The target was a DinB-like domain-containing protein.

Target sequence: MNQRPSEEEYAGSSGEYIRLVPDGNIIDILLAQEKQMIELLASLTESQAAYRYAEGKWTLKEVVGHITDAERVMTYRLLRFARGDQTPLTGFDQELFIPPFGSWTTAQLAEDYRAVRQSTITLLRGLPAEAWTRKGTANNLSITARALAYGIAGHEIHHMGVIRNRYLS

Starting minibinder sequence: MTRRKRRIEELAEKFIEELPEEIKRRGTMTNREMNRLFREFRKENPDEFGDLFNVYIQKGLKELAKR

Predicted complex (target, then binder):
Amino acid sequence: MNQRPSEEEYAGSSGEYIRLVPDGNIIDILLAQEKQMIELLASLTESQAAYRYAEGKWTLKEVVGHITDAERVMTYRLLRFARGDQTPLTGFDQELFIPPFGSWTTAQLAEDYRAVRQSTITLLRGLPAEAWTRKGTANNLSITARALAYGIAGHEIHHMGVIRNRYLS
Amino acid sequence: MTRRKRRIEELAEKFIEELPEEIKRRGTMTNREMNRLFREFRKENPDEFGDLFNVYIQKGLKELAKR
């Protein structure tokens, strides 16, 4: 599916992420991101991975863990809405998810990220065409399966920009 | 409540407070309206946002709708 979601298919912070996604096949974009993330994690020293650019900010490891966990949540929403399940879904408190990543290695992060991205890819490849525009409600905000796929990609683009500009520069 | 969680709550309260009066009276807004207003808000508030921000926004909109 090469068509971008319209503004009616998402709301709030999702739009900021979606606008960052380049034109192209969304599955190919997600696969290219996987390659880039794995290369990044393989290149990090432990000092870089544990770095916080300011007090109160996440470590680089915690940012990567957040990217993976946010994908889990967004893919779960995507699954339900793409399958026609319109049960309203709640939001999540991302701060609760962060503490465990402090003890993870970059190898564990890479393994986890790859597994989650693979699961997203197989789900997307199996979607019938009409499923991509199915809409549901998350956090009382309306969103389509397509917008969630773009949101996953854009959310990662956003955080990779933060990593490059604040953690690795 | 953590410092990050409180900061996100404060940002959501600010966003609600800065909404146009028509939207505050109505207590709801369309996806298009939300996208435009959030885009403007981010220009002056370049913080990290997340799903929790949306949770607090929806809570605030429900409170406005009661009035």
């Amino acid at each position: 599916m090469n068509q971008r979601p319209s503004e009616e298919e998402y709301a709030g912070s999702s739009g900021e992420y979606i606008r960052l996604v380049p034109d192209g096949n969304i599955i190919d974009i997600l696969l290219a991101q996987e390659k880039q993330m794995i290369e990044l994690l393989a290149s990090l020293t432990e000092s870089q991975a544990a770095y916080r650019y300011a007090e109160g900010k996440w470590t680089l490891k915690e940012v990567v863990g957040h990217i993976t966990d946010a994908e889990r949540v967004m893919t779960y929403r995507l699954l339900r809405f793409a399958r026609g399940d319109q049960t309203p879904l709640t939001g999540f408190d991302q701060e609760l998810f962060i503490p465990p990543f402090g003890s993870w290695t970059t190898a564990q992060l890479a393994e986890d990220y790859r597994a989650v991205r693979q699961s997203t890819i197989t789900l997307l490849r199996g979607l019938p065409a009409e499923a991509w525009t199915r809409k549901g409600t998350a956090n009382n905000l309306s969103i389509t399966a397509r917008a969630l796929a773009y949101g996953i990609a854009g959310h990662e683009i956003h955080h990779m920009g933060v990593i490059r500009n604040r953690y690795l520069s | 409540m953590t410092r990050r969680k409180r900061r996100i709550e404060e940002l959501a309260e600010k966003f609600i407070e800065e909404l146009p009066e028509e939207i505050k009276r109505r207590g709801t807004m369309t996806n298009r309206e939300m996208n435009r207003l959030f885009r403007e808000f981010r220009k002056e508030n370049p913080d990290e946002f997340g799903d929790l921000f949306n949770v607090y926004i929806q809570k605030g909109l429900k409170e406005l709708a009661k009035r």

All structures and binding effects described here were predicted by computation, and none was measured.

## Mutant 1

The first mutant combined p.Phe49Trp, in a binder loop, with p.Leu52Phe, in helix 4. Neither original residue had assignable contacts, because the starting design could not be placed reliably on the target. The predicted effect of the two larger side chains was negative. Placement remained uncertain, leaving no structural explanation, and the starting design was retained.

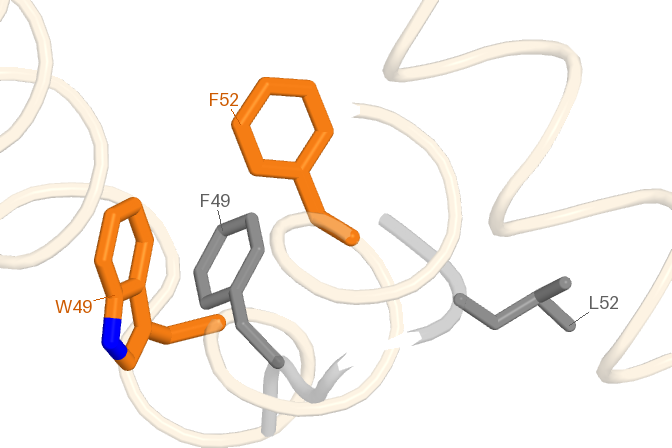
Substitutions p.Phe49Trp and p.Leu52Phe in an overlay of the two binders, with old side chains gray, new ones orange and no target residue (blue in the close-ups) near enough to be drawn. In every panel, a dashed line is a polar contact in that particular model; only those that persist from model to model count as bonds in the text.

## Mutant 2

Substitution p.Asn35Leu replaced a polar amide in binder helix 3, whose partners were still unknown, with a hydrophobic side chain. It was predicted to diminish binding and was dropped. Again no dependable binding mode emerged to show why.

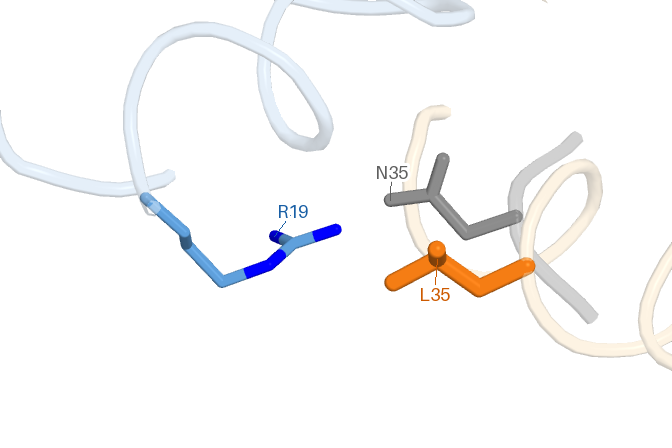
Substitution p.Asn35Leu near target Arg19, with the old binder overlaid on the new pose.

## Mutant 3

One turn earlier in helix 3, p.Asn31Thr exchanged another asparagine without defined contacts for a shorter, branched residue. This mutant was a poorer predicted binder and was equally hard to place. The starting sequence remained the best design so far.

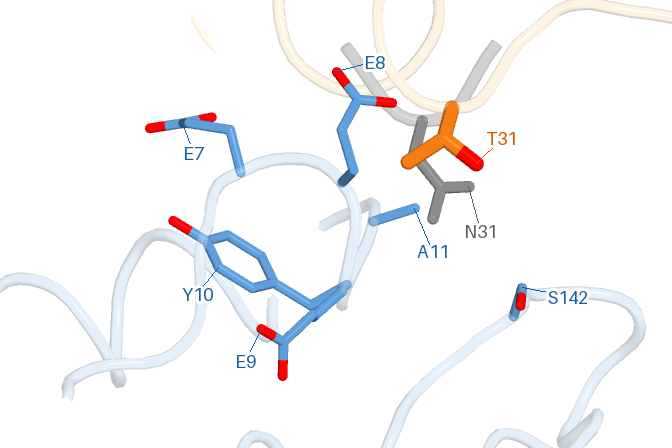
Substitution p.Asn31Thr beside target Glu7 to Ala11 and Ser142.

## Mutant 4

Two substitutions were made in binder helix 4, p.Val55Met and p.Gln58Phe, at positions with no established partners. Together they were predicted to boost binding greatly, and the mutant became the best design so far.

The binder now had a well-defined position, with Met55 against target Gly91 and Phe92, and Phe58 against target Asn140 and Leu141. The flexible methionine and the aromatic ring probably anchored the helix by covering nonpolar surface on two separate target segments, although their individual contributions were not resolved.

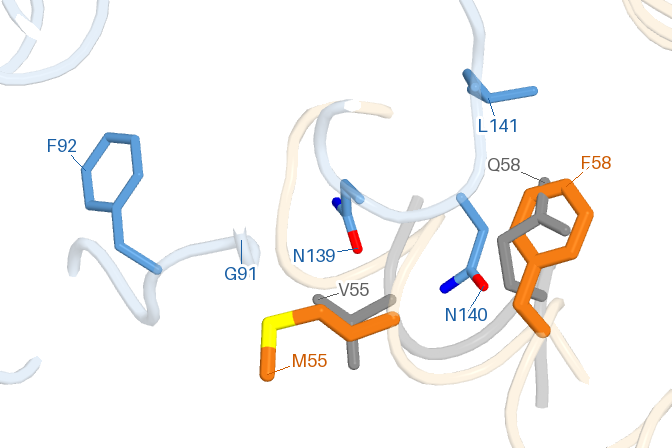
Substitutions p.Val55Met and p.Gln58Phe with target Gly91, Phe92 and Asn139 to Leu141.

## Mutant 5

This mutant added p.Lys5Gln in helix 1 and p.Phe49Tyr in the loop. Binder Lys5 had lain against target Asp93 and Glu95, forming a salt bridge with Asp93, while Phe49 had made a backbone hydrogen bond to target Ser13. The pair was predicted to be helpful and was carried forward.

Gln5 hydrogen-bonded to Asp93 and still touched Glu95, suggesting that a neutral donor could serve at this acidic patch. The backbone bond at position 49 moved to target Tyr17, which lost its contact with binder Pro46. These exchanges did not clearly explain the gain.

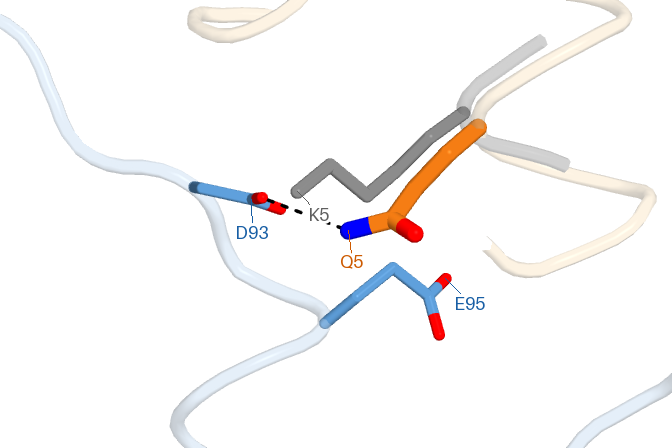
Substitution p.Lys5Gln beside target Asp93 and Glu95.

## Mutant 6

Substitutions p.Asn35Gln and p.Phe58Ala were tested together. Binder Asn35 had hydrogen-bonded to the target backbone at Glu7, Tyr10 and Gly12 and touched Ala11, while Phe58 had covered target Asn140 and Leu141. By the model, the mutant was far less likely to bind, and it was discarded.

The binder could no longer be positioned with confidence. Either lengthening the amide or removing the ring could have been responsible.

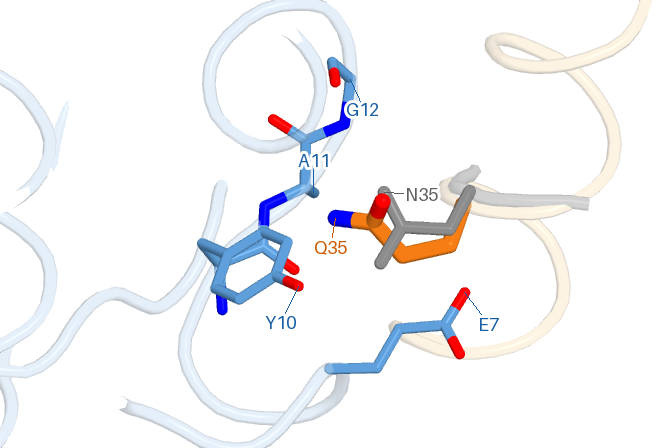
Substitution p.Asn35Gln, overlaid on the earlier pose, with target Glu7 and Tyr10 to Gly12.

## Mutant 7

In helix 4, p.Met55Pro and p.Phe58Leu altered the binder residues resting on target Gly91 and Phe92 and on Asn140 and Leu141, respectively. The combination was predicted to be very harmful and was not kept.

No reliable binding mode remained. Proline lacks a backbone hydrogen-bond donor and may have distorted the helix, while leucine offered less surface than phenylalanine. The two effects could not be separated.

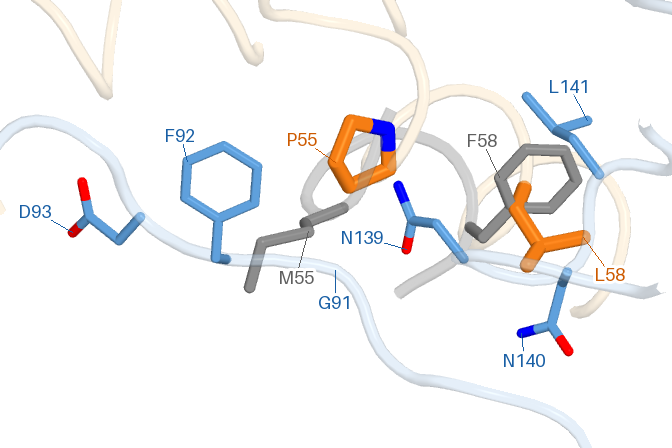
Substitutions p.Met55Pro and p.Phe58Leu with target Gly91 to Asp93 and Asn139 to Leu141.

## Mutant 8

Here p.Asn35Gln was made alone, adding one methylene to the binder side chain that bonded to the backbone of target Glu7, Tyr10 and Gly12. Its predicted effect was strongly negative, so Asn35 was retained.

The binder's placement again became uncertain. Because glutamine carries the same amide, the likely problem was reach: bonds to the target backbone demand precise spacing. This substitution could by itself account for mutant 6, which therefore revealed little about alanine at position 58.

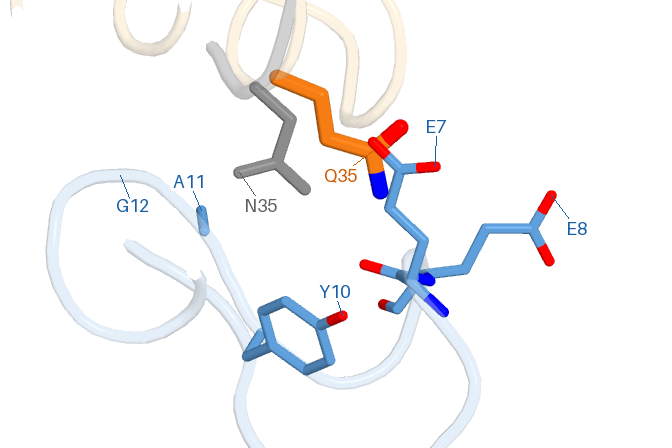
Substitution p.Asn35Gln, overlaid on the earlier pose, with target Glu7, Glu8 and Tyr10 to Gly12.

## Mutant 9

Substitution p.Gln5Tyr was paired with p.Phe38Ser in helix 3. Binder Gln5 had bonded to target Asp93 and touched Glu95, and Phe38 had lain over target Gly12 and Ser13. The result was a much poorer predicted binder, which was set aside.

Neither new residue touched the target consistently. Binder Met34 also lost target Ala11 and Gly12, while Arg42 and Tyr49 came into contact with Gly12. Glycine leaves backbone exposed for a flat ring to cover, so serine may have left a gap, although Tyr5 could also have contributed.

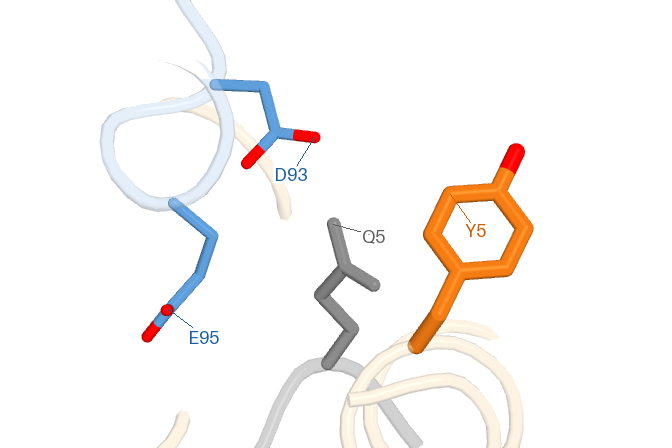
Substitution p.Gln5Tyr with target Asp93 and Glu95.

## Mutant 10

This mutant carried p.Asp51Lys and p.Asn54Gly, both in helix 4. Binder Asp51 had formed a salt bridge with target Arg77, touched Phe92 and bonded to its backbone, and made a backbone hydrogen bond with Asn139. Asn54 had only grazed target Asn139 and Leu141. The substitutions were predicted to diminish binding sharply and were rejected.

The model gave no trustworthy placement. Lysine would be expected to repel Arg77, and glycine tends to destabilize helices, so either was a plausible cause.

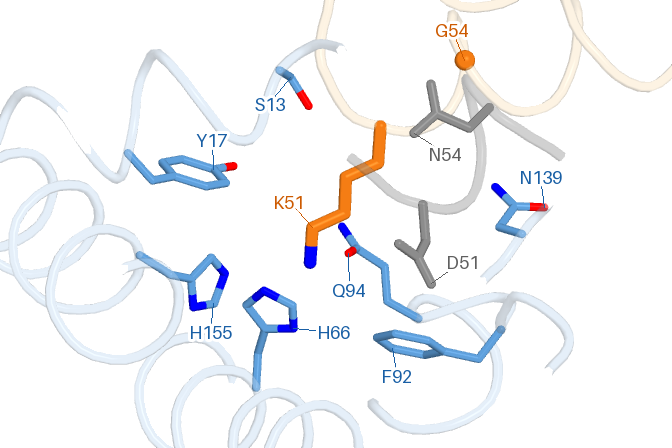
Substitutions p.Asp51Lys and p.Asn54Gly amid target residues including Ser13, Tyr17, Phe92 and Asn139.

## Mutant 11

Substitution p.Arg32Glu reversed the charge of a helix 3 residue that formed a salt bridge with target Glu8. It was accompanied by p.Phe58Ile, at the contact with target Asn140 and Leu141. The predicted effect was large and negative, and the best design so far stood.

Binder Glu32 had no lasting partner, and Ile58 touched target Asn139 and Asn140 but not Leu141. Repulsion from Glu8, loss of the hydrophobic contact, or both may have been responsible.

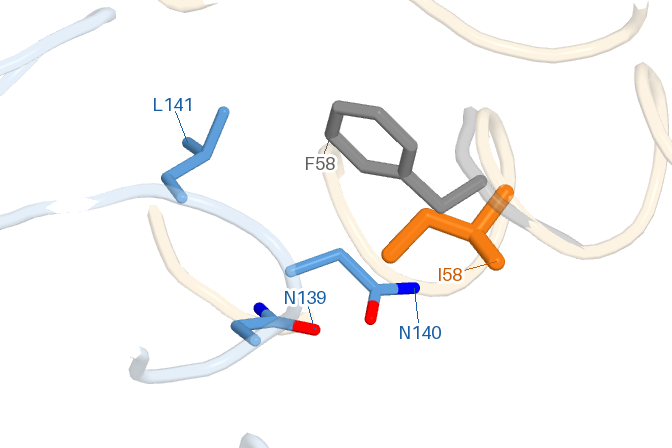
Substitution p.Phe58Ile with target Asn139 to Leu141.

## Mutant 12

Tyrosines were introduced by p.Arg4Tyr in helix 1 and p.Asn31Tyr in helix 3. Binder Arg4 had touched target Trp58 and formed a salt bridge with Glu95. Asn31 had bonded to the backbone of target Glu8, Tyr10 and Ser142 and touched Ala11. The mutant was predicted to be highly harmful to binding and went no further.

Tyr4 lay against target Gln94 and Glu95 without a salt bridge. Tyr31 touched more of the target but kept only the bond to Ser142, and binder Met34 lost target Gly12 and Leu141. Added aromatic surface apparently did not compensate for the lost polar interactions.

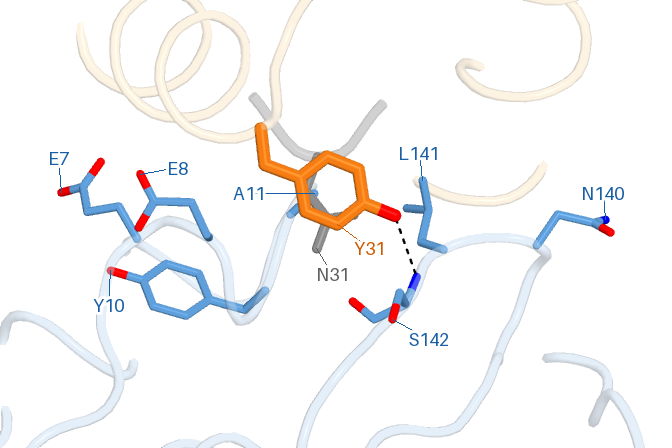
Substitution p.Asn31Tyr with target residues including Glu8, Tyr10, Ala11, Leu141 and Ser142.

## Mutant 13

The single substitution p.Asn54Arg lengthened a helix 4 side chain that had only brushed target Asn139 and Leu141. It gave a better predicted binder, which became the best design so far.

Arg54 lay along both residues and hydrogen-bonded to the target backbone at Ala11, Ala138 and Asn139. Binder Asp51 gained a further bond to Asn139. Arginine's length and multiple donors probably allowed it to bridge two target segments, outweighing the loss of contacts from binder Arg32 to target Glu8 and from Met34 to Gly12.

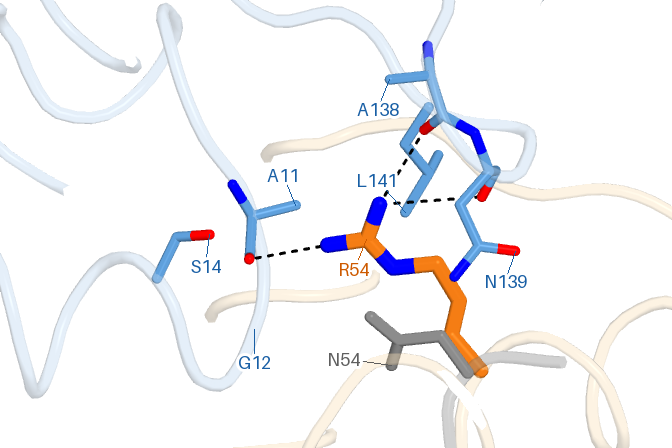
Substitution p.Asn54Arg with target residues including Ala11, Ala138, Asn139 and Leu141.

## Mutant 14

Substitution p.Asn31His replaced the binder amide that now bonded to the backbone of target Glu8 and Ser142 and touched Ala11. By the model, binding became much less likely, and Asn31 was kept.

His31 touched only target Tyr10 and made neither bond. Binder Met34 lost target Ala11, while Asn35 and Arg54 lost their bonds to target Glu7 and Asn139, respectively. Together with the threonine and tyrosine mutants, this suggested that the site required asparagine's particular geometry, beyond mere polarity.

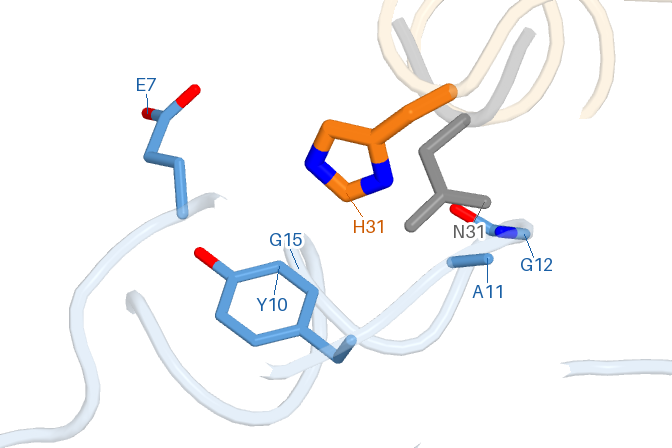
Substitution p.Asn31His with target Glu7, Tyr10 to Gly12 and Gly15, the old binder overlaid on the new pose.

## Mutant 15

Substitutions p.Gln5Trp and p.Met55Asn changed the binder residues contacting target Asp93 and Glu95, and Gly91 and Phe92, respectively. They were predicted to diminish binding substantially and were not adopted.

Trp5 preserved the bond to Asp93 and touched target Leu96 in place of Glu95. Asn55 left Gly91 and Phe92 and merely skimmed target Asn139, and binder Arg54 lost its bond to Asn139. A short polar residue probably suited the Phe92 surface poorly, though a cost from tryptophan was not excluded.

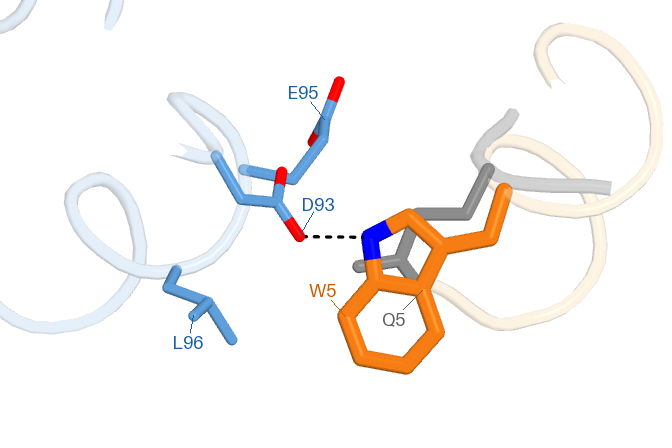
Substitution p.Gln5Trp with target Asp93, Glu95 and Leu96.

## Mutant 16

Here p.Gln5Tyr, at the contact with target Asp93 and Glu95, was combined with p.Met34Leu in helix 3, where binder Met34 had rested on target Ala11 and Leu141. This was a far poorer predicted binder and was discarded.

Tyr5 kept the bond to Asp93 and the contact with Glu95, but Leu34 touched only target Gly12. The binder shifted, and its Asn31 lost both bonds to the target backbone. Branched leucine may have fitted less well than flexible methionine, although every mutant with an aromatic residue at position 5 had also fared badly.

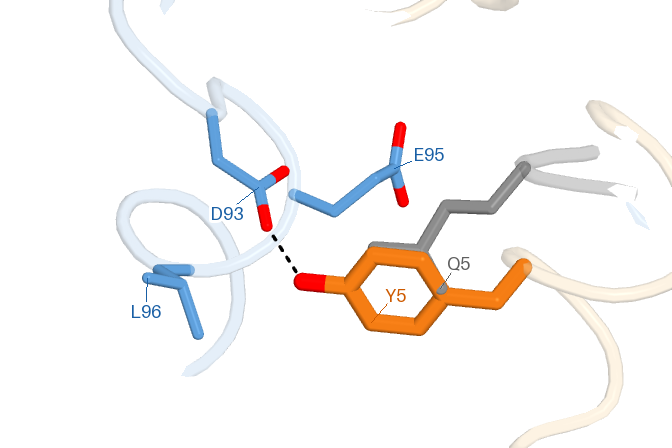
Substitution p.Gln5Tyr with target Asp93, Glu95 and Leu96.

## Final design and interface preferences

Mutant 13 was the best design overall, carrying p.Lys5Gln, p.Phe49Tyr, p.Asn54Arg, p.Val55Met and p.Gln58Phe. It was a far better predicted binder than the starting design, and its interface was modelled with confidence.

Final sequence: MTRRQRRIEELAEKFIEELPEEIKRRGTMTNREMNRLFREFRKENPDEYGDLFRMYIFKGLKELAKR

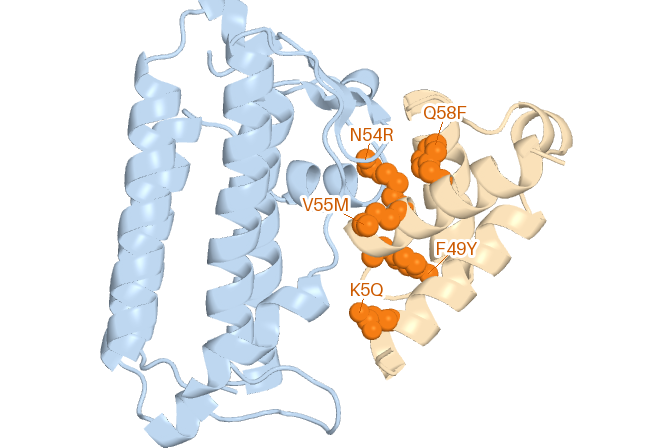
The final complex, with the target pale blue, the binder pale orange and side chains that differ from the start shown as orange spheres.

The predictions favored precisely sized hydrogen-bonding side chains facing the target's exposed backbone. Binder Asn31 and Asn35 served the stretch from target Glu7 to Gly12, with Asn31 also reaching Ser142, and long Arg54 linked target Ala11 to Ala138 and Asn139. These preferences had the firmest support, coming from single substitutions.

Paired substitutions pointed to large nonpolar binder residues around this network: Met55 on target Gly91 and Phe92, Phe58 on Asn140 and Leu141, Met34 on Ala11 and Leu141, and Phe38 on Gly12 and Ser13. They also favored an acidic binder Asp51 opposite target Arg77, and Arg4 and Gln5 beside the acidic Asp93 and Glu95.

The predictions argued against resizing either asparagine and, less conclusively, against shortening the nonpolar anchors, placing proline or glycine in helix 4, introducing like charges opposite target Arg77 or Glu8, or putting aromatic residues at binder positions 4 and 5.